Shaping a minibinder against SKP1b

The starting design is a helical minibinder of 80 residues that lays its first two helices against a largely helical patch of its target, the SCF ubiquitin ligase complex protein SKP1b from Amoebozoa. Every structure and outcome described here is computed, and none comes from an experiment.

Target sequence: MSLVKLESSDEKVFEIEKEIACMSVTIKNMIEDIGESDAPIPLPNVTSTILEKVLDYCRHHHQHPSPQGDDKKDEKRLDDIPPYDRDFCKVDQPTLFELILAANYLDIKPLLDVTCKTVANMIRGKTPEEIRKIFNIKNDFTPEEEEQIRKENEWCEDKGGN

Starting binder: QPSSAYSKETFLKVFAVFAEHFKDDVDLDDDDTLAFLMYKFLSFVANSNKDFASFAKKFVKSEKEFEKLLKEAKEVLKNR

Structure prediction before any mutation:
């Protein structure tokens, strides 16, 4: 029954249950600062396309609260991403990055964590060994990038102190 | 919209969240480790957002700019 109105950066208005919207600490603080109002809460950093996805995430997790006490977060590094969250993050990289920015702006910690974990899984490996190989091999660059880096390294080595 | 896409403050905060997913695997205080993670993260962002690509290129065009970014990232990680 208690609804709030949110306005995206492209001026689309979304109505959502207040309890669901308050998964965003940013929105919760705005509601607390100005009191309840009929006016939409402006979200100038979130497009309507991204806001729709964010609100779908919040509705899902409101309807399916974790029964396993997910407030004990140290263990989440060992667990796989839950099935809904995994499917939610199956988006192209530009959309995934926009979701990261939106989760940060709206202060939706579980969304920020799962989107950042998705990016971390894209580059995960045996990090100490891979790090040593990177500094010795430099095979992640394109031929053009490798040439530019080589020229910059020669420049720095010639200067000695720089 | 574009200003939020490449704010340095936002970039460093998001990088810190990303990097902390590795803290049980690696030592985030190690400069070589952090440099690797930062390079990979910059590559992801540059391939994901055109407005942010020029931001990312600024930090890989010279070792001085990259080392400055790493120092700032270390401070953010310590304050979390």
């Amino acid at each position: 029954m208690s609804l709030v109105k949110l306005e995206s950066s492209d001026e689309k208005v979304f109505e959502i249950e207040k309890e669901i919207a308050c998964m965003s600490v940013t929105i919760k603080n705005m509601i607390e600062d100005i009191g309840e109002s009929d006016a939409p809460i402006p979200l100038p950093n979130v497009t309507s396309t991204i806001l729709e996805k964010v609100l779908d995430y919040c509705r899902h997790h409101h309807q399916h609260p974790s029964p396993q006490g997910d407030d004990k977060k140290d263990e989440k590094r060992l667990d796989d991403i839950p099935p809904y969250d995994r499917d939610f993050c199956k988006v192209d990289q530009p959309t995934l990055f926009e979701l990261i920015l939106a989760a940060n702006y709206l202060d939706i910690k579980p969304l920020l964590d799962v989107t950042c974990k998705t990016v971390a899984n894209m580059i995960r490996g045996k990090t100490p060994e891979e790090i040593r190989k990177i500094f010795n091999i430099k095979n992640d660059f394109t031929p053009e990038e490798e040439e530019q880096i080589r020229k910059e390294n020669e420049w720095c080595e010639d200067k000695g102190g720089n | 919209q574009p200003s939020s896409a490449y704010s340095k403050e936002t970039f460093l905060k998001v990088f810190a969240v990303f990097a902390e997913h590795f803290k049980d695997d690696v030592d985030l205080d190690d400069d070589d480790t952090l440099a690797f993670l930062m390079y990979k993260f910059l590559s992801f962002v540059a391939n994901s957002n055109k407005d942010f690509a020029s931001f990312a290129k600024k930090f890989v065009k010279s070792e001085k700019e990259f080392e400055k970014l790493l120092k700032e990232a270390k401070e953010v990680l310590k304050n979390r």

On the binder's first helix, Val14, Val17, Phe18 and Phe22 cover a greasy surface that includes the target's Ile100, Leu112, Cys116 and Ile123, while binder Asp25 pairs with target Arg77 and Arg124. From the second helix and just beyond, binder Phe44, Val45, Ser48, Asn49 and Phe52 gather around target Phe97. This design is the running best until a variant beats it.

Would D24L+N49H change how well the binder holds the target? Yes, predicted binding is far weaker. Binder Asp24 only grazes target Arg77, whereas binder Asn49, in a loop, rests on target Phe97 and hydrogen bonds to Glu98. Losing the asparagine looks costlier, but the variant has no reliable placement and the two mutations cannot be separated.

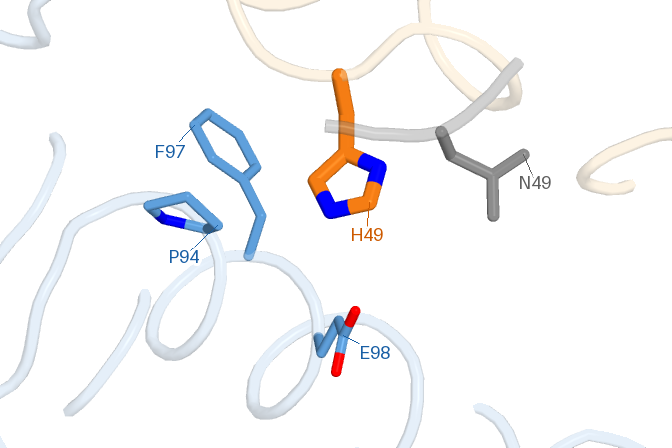
N49H beside target Pro94, Phe97 and Glu98, with the old side chain gray, the new one orange and target residues blue. The close-ups each come from a single predicted structure, whose polar contacts are dashed; the discussion ignores those that don't recur across predictions.

Does K13L affect binding? It doesn't appear to in the prediction. Lysine or leucine, this first-helix residue only brushes target Asn104, so its charge probably matters little. The starting design stays.

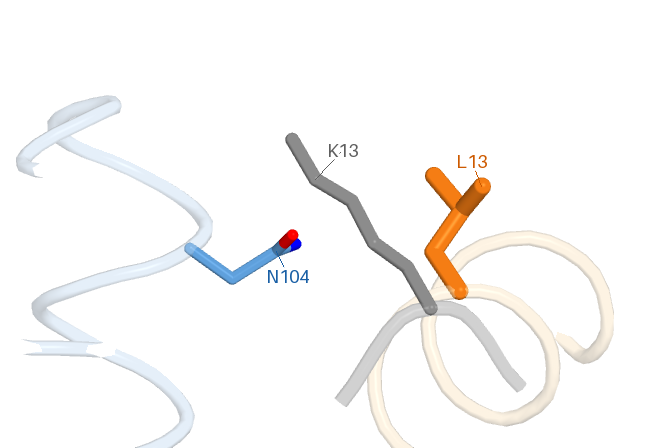
K13L near target Asn104.

Does V45I improve binding, or is it a liability? Neither, it is predicted to be neutral. Isoleucine leans on target Phe97 as valine does, and the binder shifts without evident gain from the extra carbon. Valine stays.

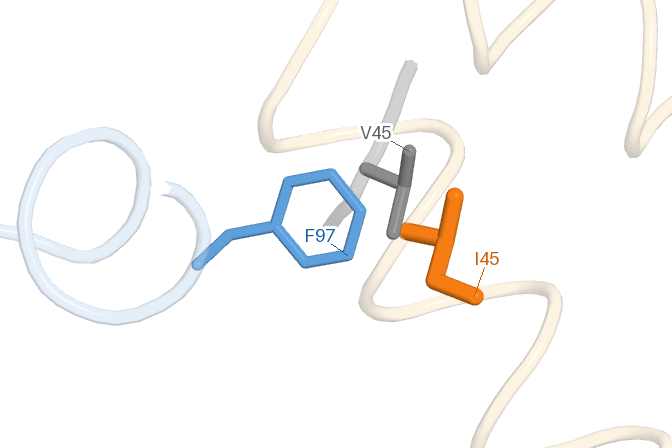
V45I beside target Phe97.

In the model, does H21E+L37V tighten or loosen the complex? It loosens it. Binder His21 hydrogen bonds to the backbone of target Asp113 and touches Cys116 and Lys117. Glutamate keeps Lys117 but trades the others for Ala120 and a backbone hydrogen bond with Arg124. An acid may be unwelcome near Asp113, though binder position 37 also loses its faint contact with target Ile123.

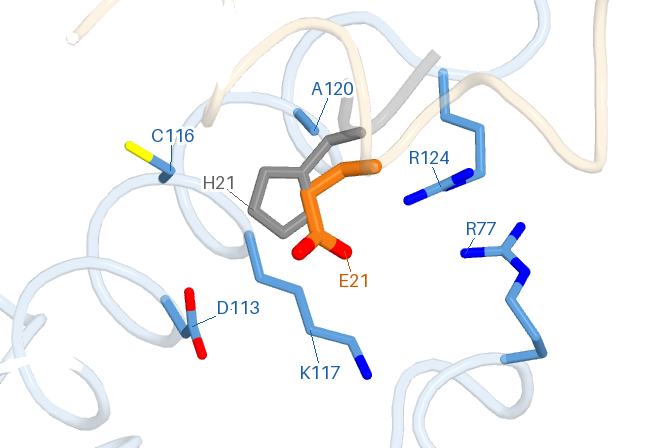
H21E among target Asp113, Cys116, Lys117, Ala120 and Arg124.

Would F18L+D24E bind any differently from the running best? Yes, more weakly in the prediction. Binder Phe18 spans target Cys116, Val119, Ala120 and Ile123, and leucine reaches only the first two. Binder Glu24 finds no lasting partner. The binder shifts, making some new contacts but losing the hydrogen bonds from its His21 and Asn49. The missing ring is the likelier cause, though it is not tested alone.

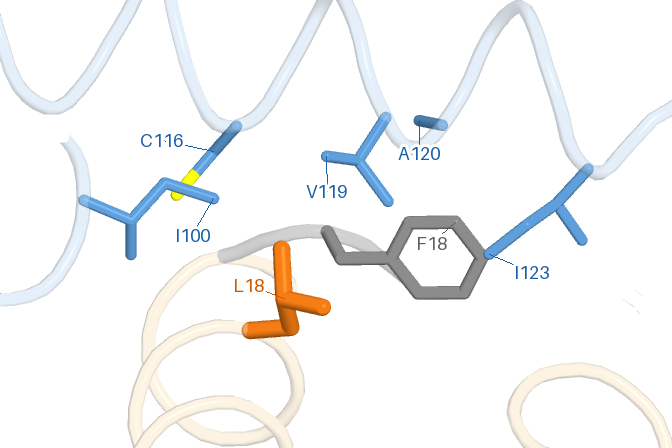
F18L with target Cys116, Val119, Ala120 and Ile123.

Does F44L have any effect on binding? It seems to: modelled binding weakens. On the second helix, Phe44 lies against target Gln93, Phe97 and Val119. Leucine meets Ile123 and Phe135 instead as the binder moves, suggesting that being hydrophobic is not enough to replace the ring.

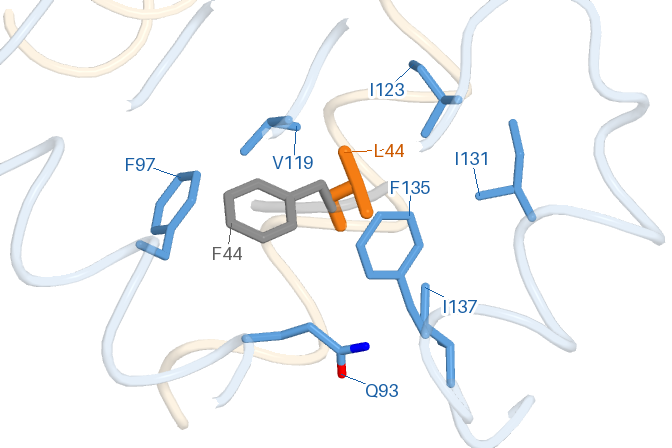
F44L with target Gln93, Phe97, Val119, Ile123 and Phe135.

Is H21S+F44M an improvement or a liability? It is a large predicted liability. Serine gives up the histidine's contacts for target Leu78 and a backbone hydrogen bond with Arg124. Methionine keeps target Phe97 and Val119 and reaches Met122 and Ile123, while binder Phe41 takes over from binder Phe52 on Phe97. Removing two rigid rings may spoil the fit, but their shares are unknown.

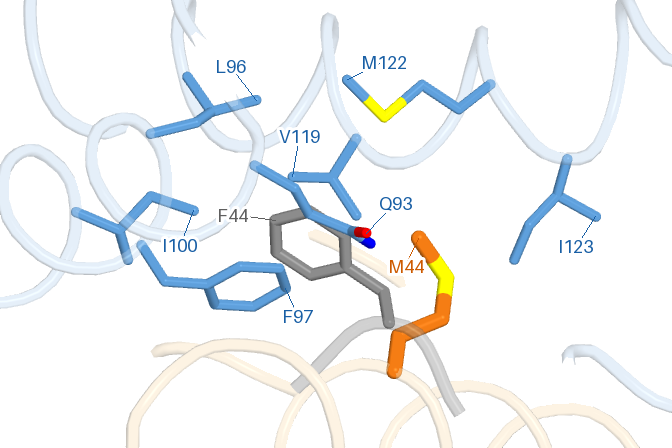
F44M among target Gln93, Phe97, Val119, Met122 and Ile123.

Does Q1M+V45L tighten or loosen the modelled complex? It loosens it. The binder's first residue loses its contact with target Asn45. Binder Leu45 still meets target Phe97, and binder Asn47 gains a hydrogen bond to the backbone of target Phe135 as the pose shifts. Either the freed terminus or leucine's shape could be responsible.

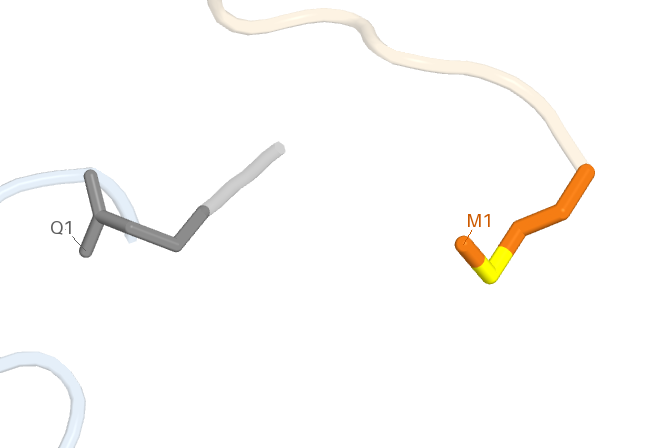
Q1M, with the old binder laid onto the new pose and no target residue close enough to draw.

Would F52V alter the binder's grip? Yes, the computed grip is weaker. Phe52, on the third helix, touches target Phe97, while valine makes no steady contact and the binder adopts a different pose. The meeting of the two rings probably helps set its orientation.

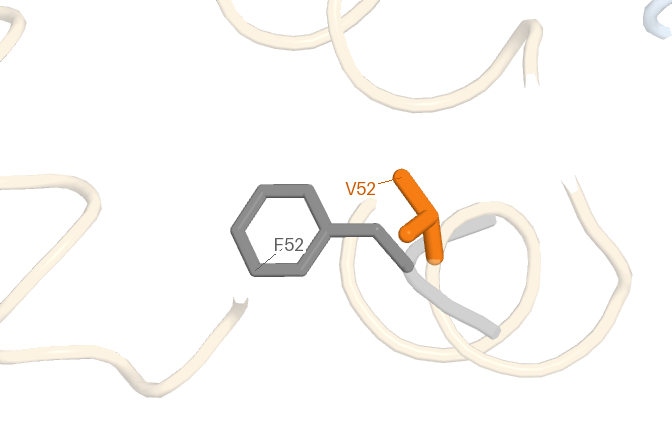
F52V, with the old binder laid onto the new pose and no target residue near enough to show.

Does V14W+F44G make a difference? It seems to: predicted binding weakens sharply, and no dependable pose emerges. Tryptophan may be too bulky where binder Val14 meets target Ile100 and Asn104, and glycine removes the Phe44 ring while tending to destabilize a helix. Either could do the damage.

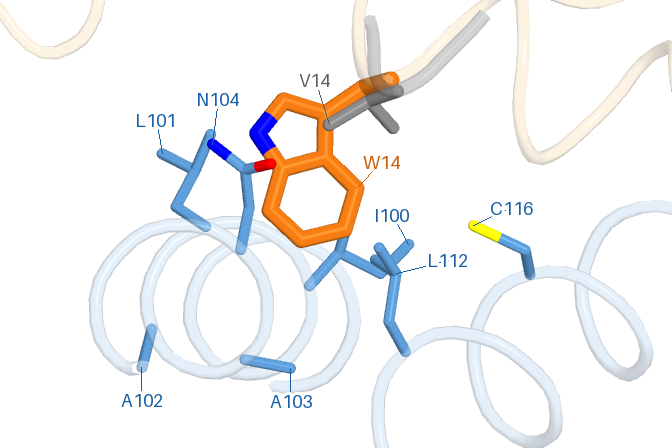
V14W laid onto the earlier design's pose, near target Ile100, Asn104, Leu112 and Cys116.

Does V45A help binding or hinder it? It helps in the prediction, and the variant becomes the running best. Alanine still touches target Phe97, and the binder resettles so that its Phe44 also reaches target Leu96. A smaller side chain plausibly lets the second helix seat better.

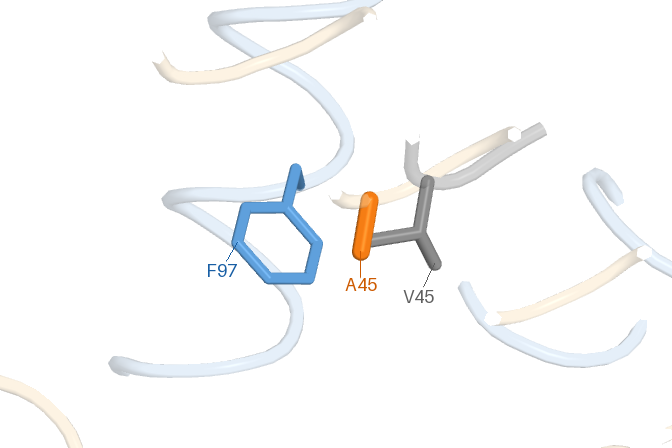
V45A beside target Phe97.

In the model, does A5G+F22L tighten or loosen the complex? It tightens it, and both mutations are carried forward. Binder position 5, in a loop, has no steady partner either way, and Leu22 meets target Ala120, Ile123 and Arg124 just as phenylalanine does in the running best. With a shift in pose, binder Phe36 gains target Pro128 and binder Ser48 gains target Pro94. However, the Leu96 contact goes, and binder Lys40 nears the similarly charged target Arg132. These mixed changes single out neither mutation.

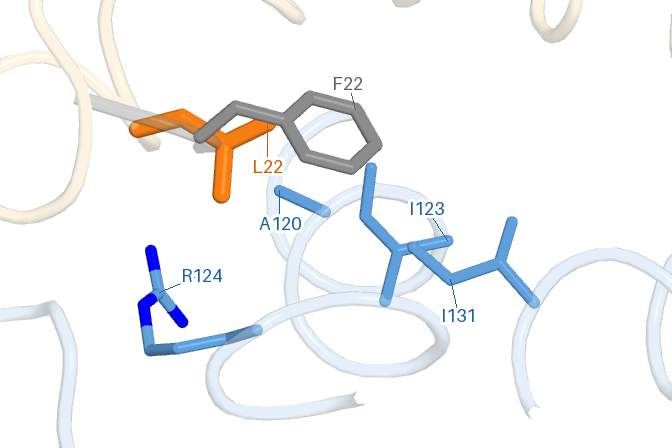
F22L with target Ala120, Ile123, Arg124 and Ile131.

Would D25V bind differently from the running best? Yes, far more weakly by prediction. On the first helix, Asp25 forms a salt bridge with target Arg124, which uncharged valine hardly reaches. Binder Asp24 takes up the bridge without rescuing the design, so the placement of the charge appears to matter.

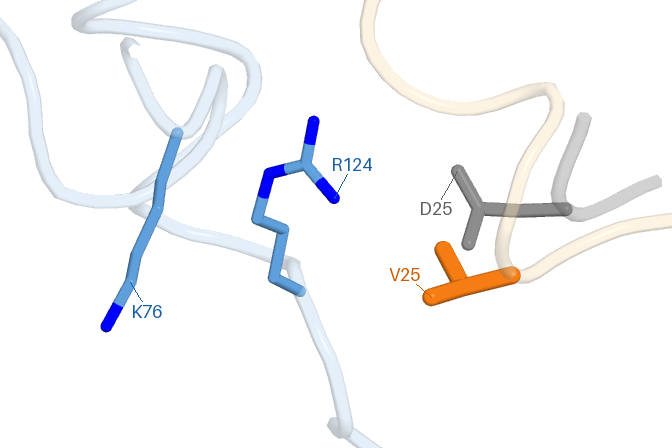
D25V near target Lys76 and Arg124.

Does V17Y affect binding? It seems to: computed binding weakens. Tyrosine keeps the valine's contacts with target Leu112 and Cys116 and adds Lys109 and Asp113, while binder Lys13 gains a hydrogen bond to target Asn104. The contacts don't explain the loss, a reminder that touching more need not mean fitting better.

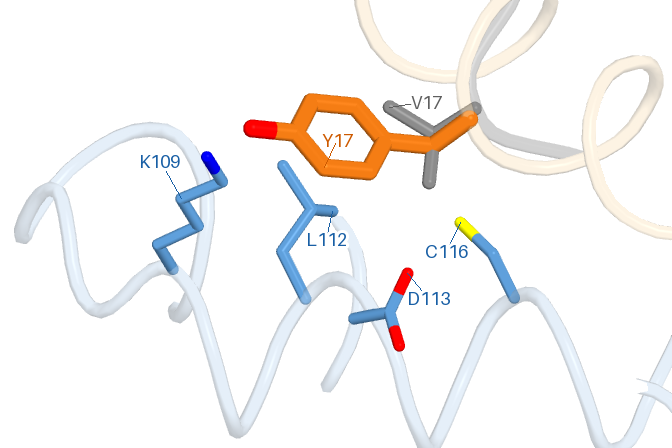
V17Y among target Lys109, Leu112, Asp113 and Cys116.

Does A45M+E63L improve binding, or is it a liability? It is a major liability in the model. Binder position 63, on the fourth helix, only skims target Glu152 before and after. Met45 stays on target Phe97, but binder Phe36 loses target Pro128 and binder Phe52 loses target Leu101. Crowding at position 45 would fit the earlier rounds, though this pair does not isolate it.

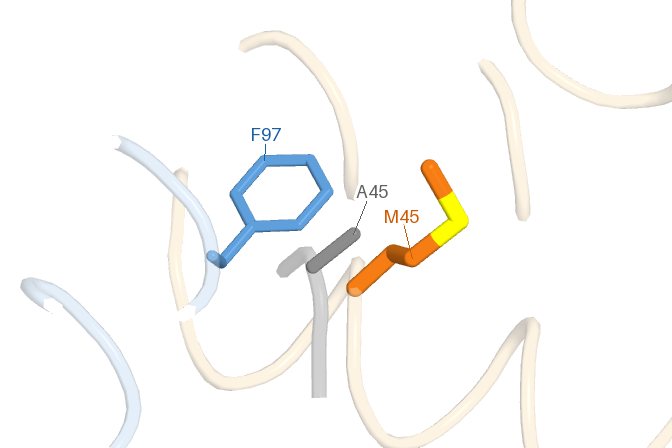
A45M beside target Phe97.

Does K40T tighten or loosen the computed complex? It tightens it, giving a new running best. Lys40, on the second helix, touches target Ile131 but holds a positive charge near Arg132. Threonine keeps Ile131 and adds Phe135 and Ile137, while binder Tyr39 moves from target Ile149 to Ile137. Less repulsion and snugger packing probably both contribute.

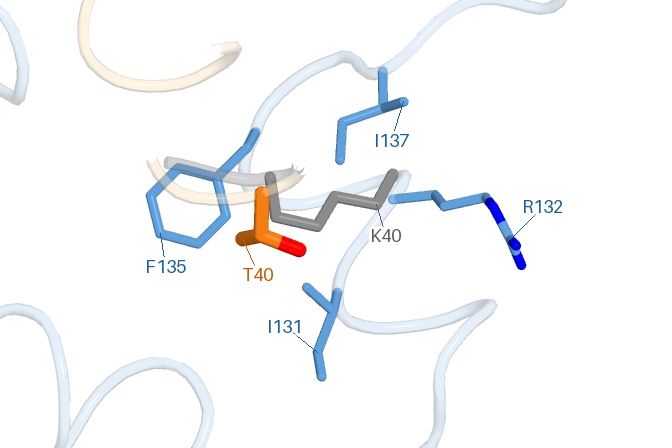
K40T with target Ile131, Arg132, Phe135 and Ile137.

Would V14N+Y39R change the binder's hold? Yes, it is predicted to weaken. Binder Asn14 keeps target Ile100 and Asn104 and hydrogen bonds to the latter, and binder Ser48 gains a bond to the backbone of target Gln93. But Arg39 loses the tyrosine's contact with target Ile137, and binder Phe18 leaves target Cys116. The new polar bonds apparently do not repay the lost packing, though neither mutation is tested alone.

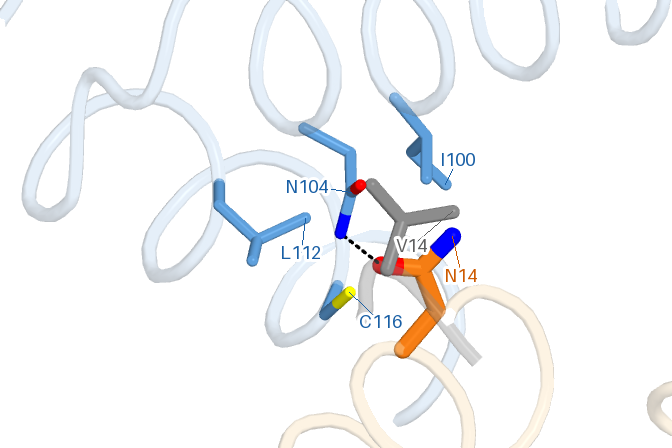
V14N with target Ile100, Asn104, Leu112 and Cys116.

The best design overall carries A5G+F22L+K40T+V45A. It is predicted to bind far better than the start, with a confidently modelled interface.

Final binder: QPSSGYSKETFLKVFAVFAEHLKDDVDLDDDDTLAFLMYTFLSFAANSNKDFASFAKKFVKSEKEFEKLLKEAKEVLKNR

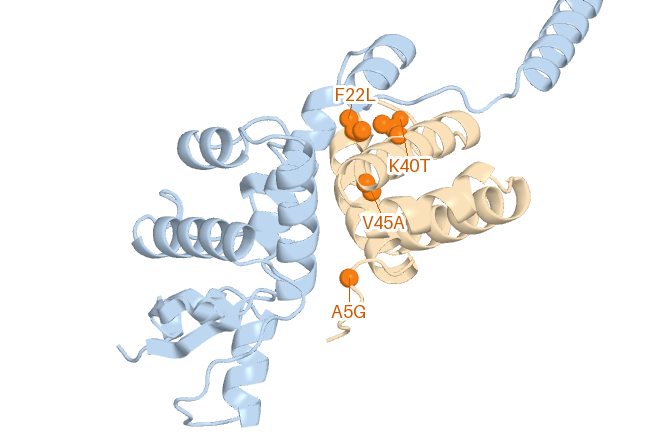
The whole final complex, with the target pale blue, the binder pale orange and side chains that differ from the start as orange spheres.

Against this target, the predictions favor a hydrophobic core built on aromatic rings: binder Phe18 against the target helix running from Cys116 to Ile123, and binder Phe44 and Phe52 around target Phe97. Beside these they favor more compact binder side chains, with valine at 14 and 17, uncharged threonine at 40 and alanine at 45, while leucine serves at 22. The preferred polar anchors are binder Asp25 with target Arg124 and, less certainly because they change only in paired mutations, binder His21 with target Asp113 and binder Asn49 with target Glu98. The predictions argue against shrinking the three core rings, putting bulky residues at 14, 17 or 45, removing the acid at 25, or placing a positive charge beside target Arg132.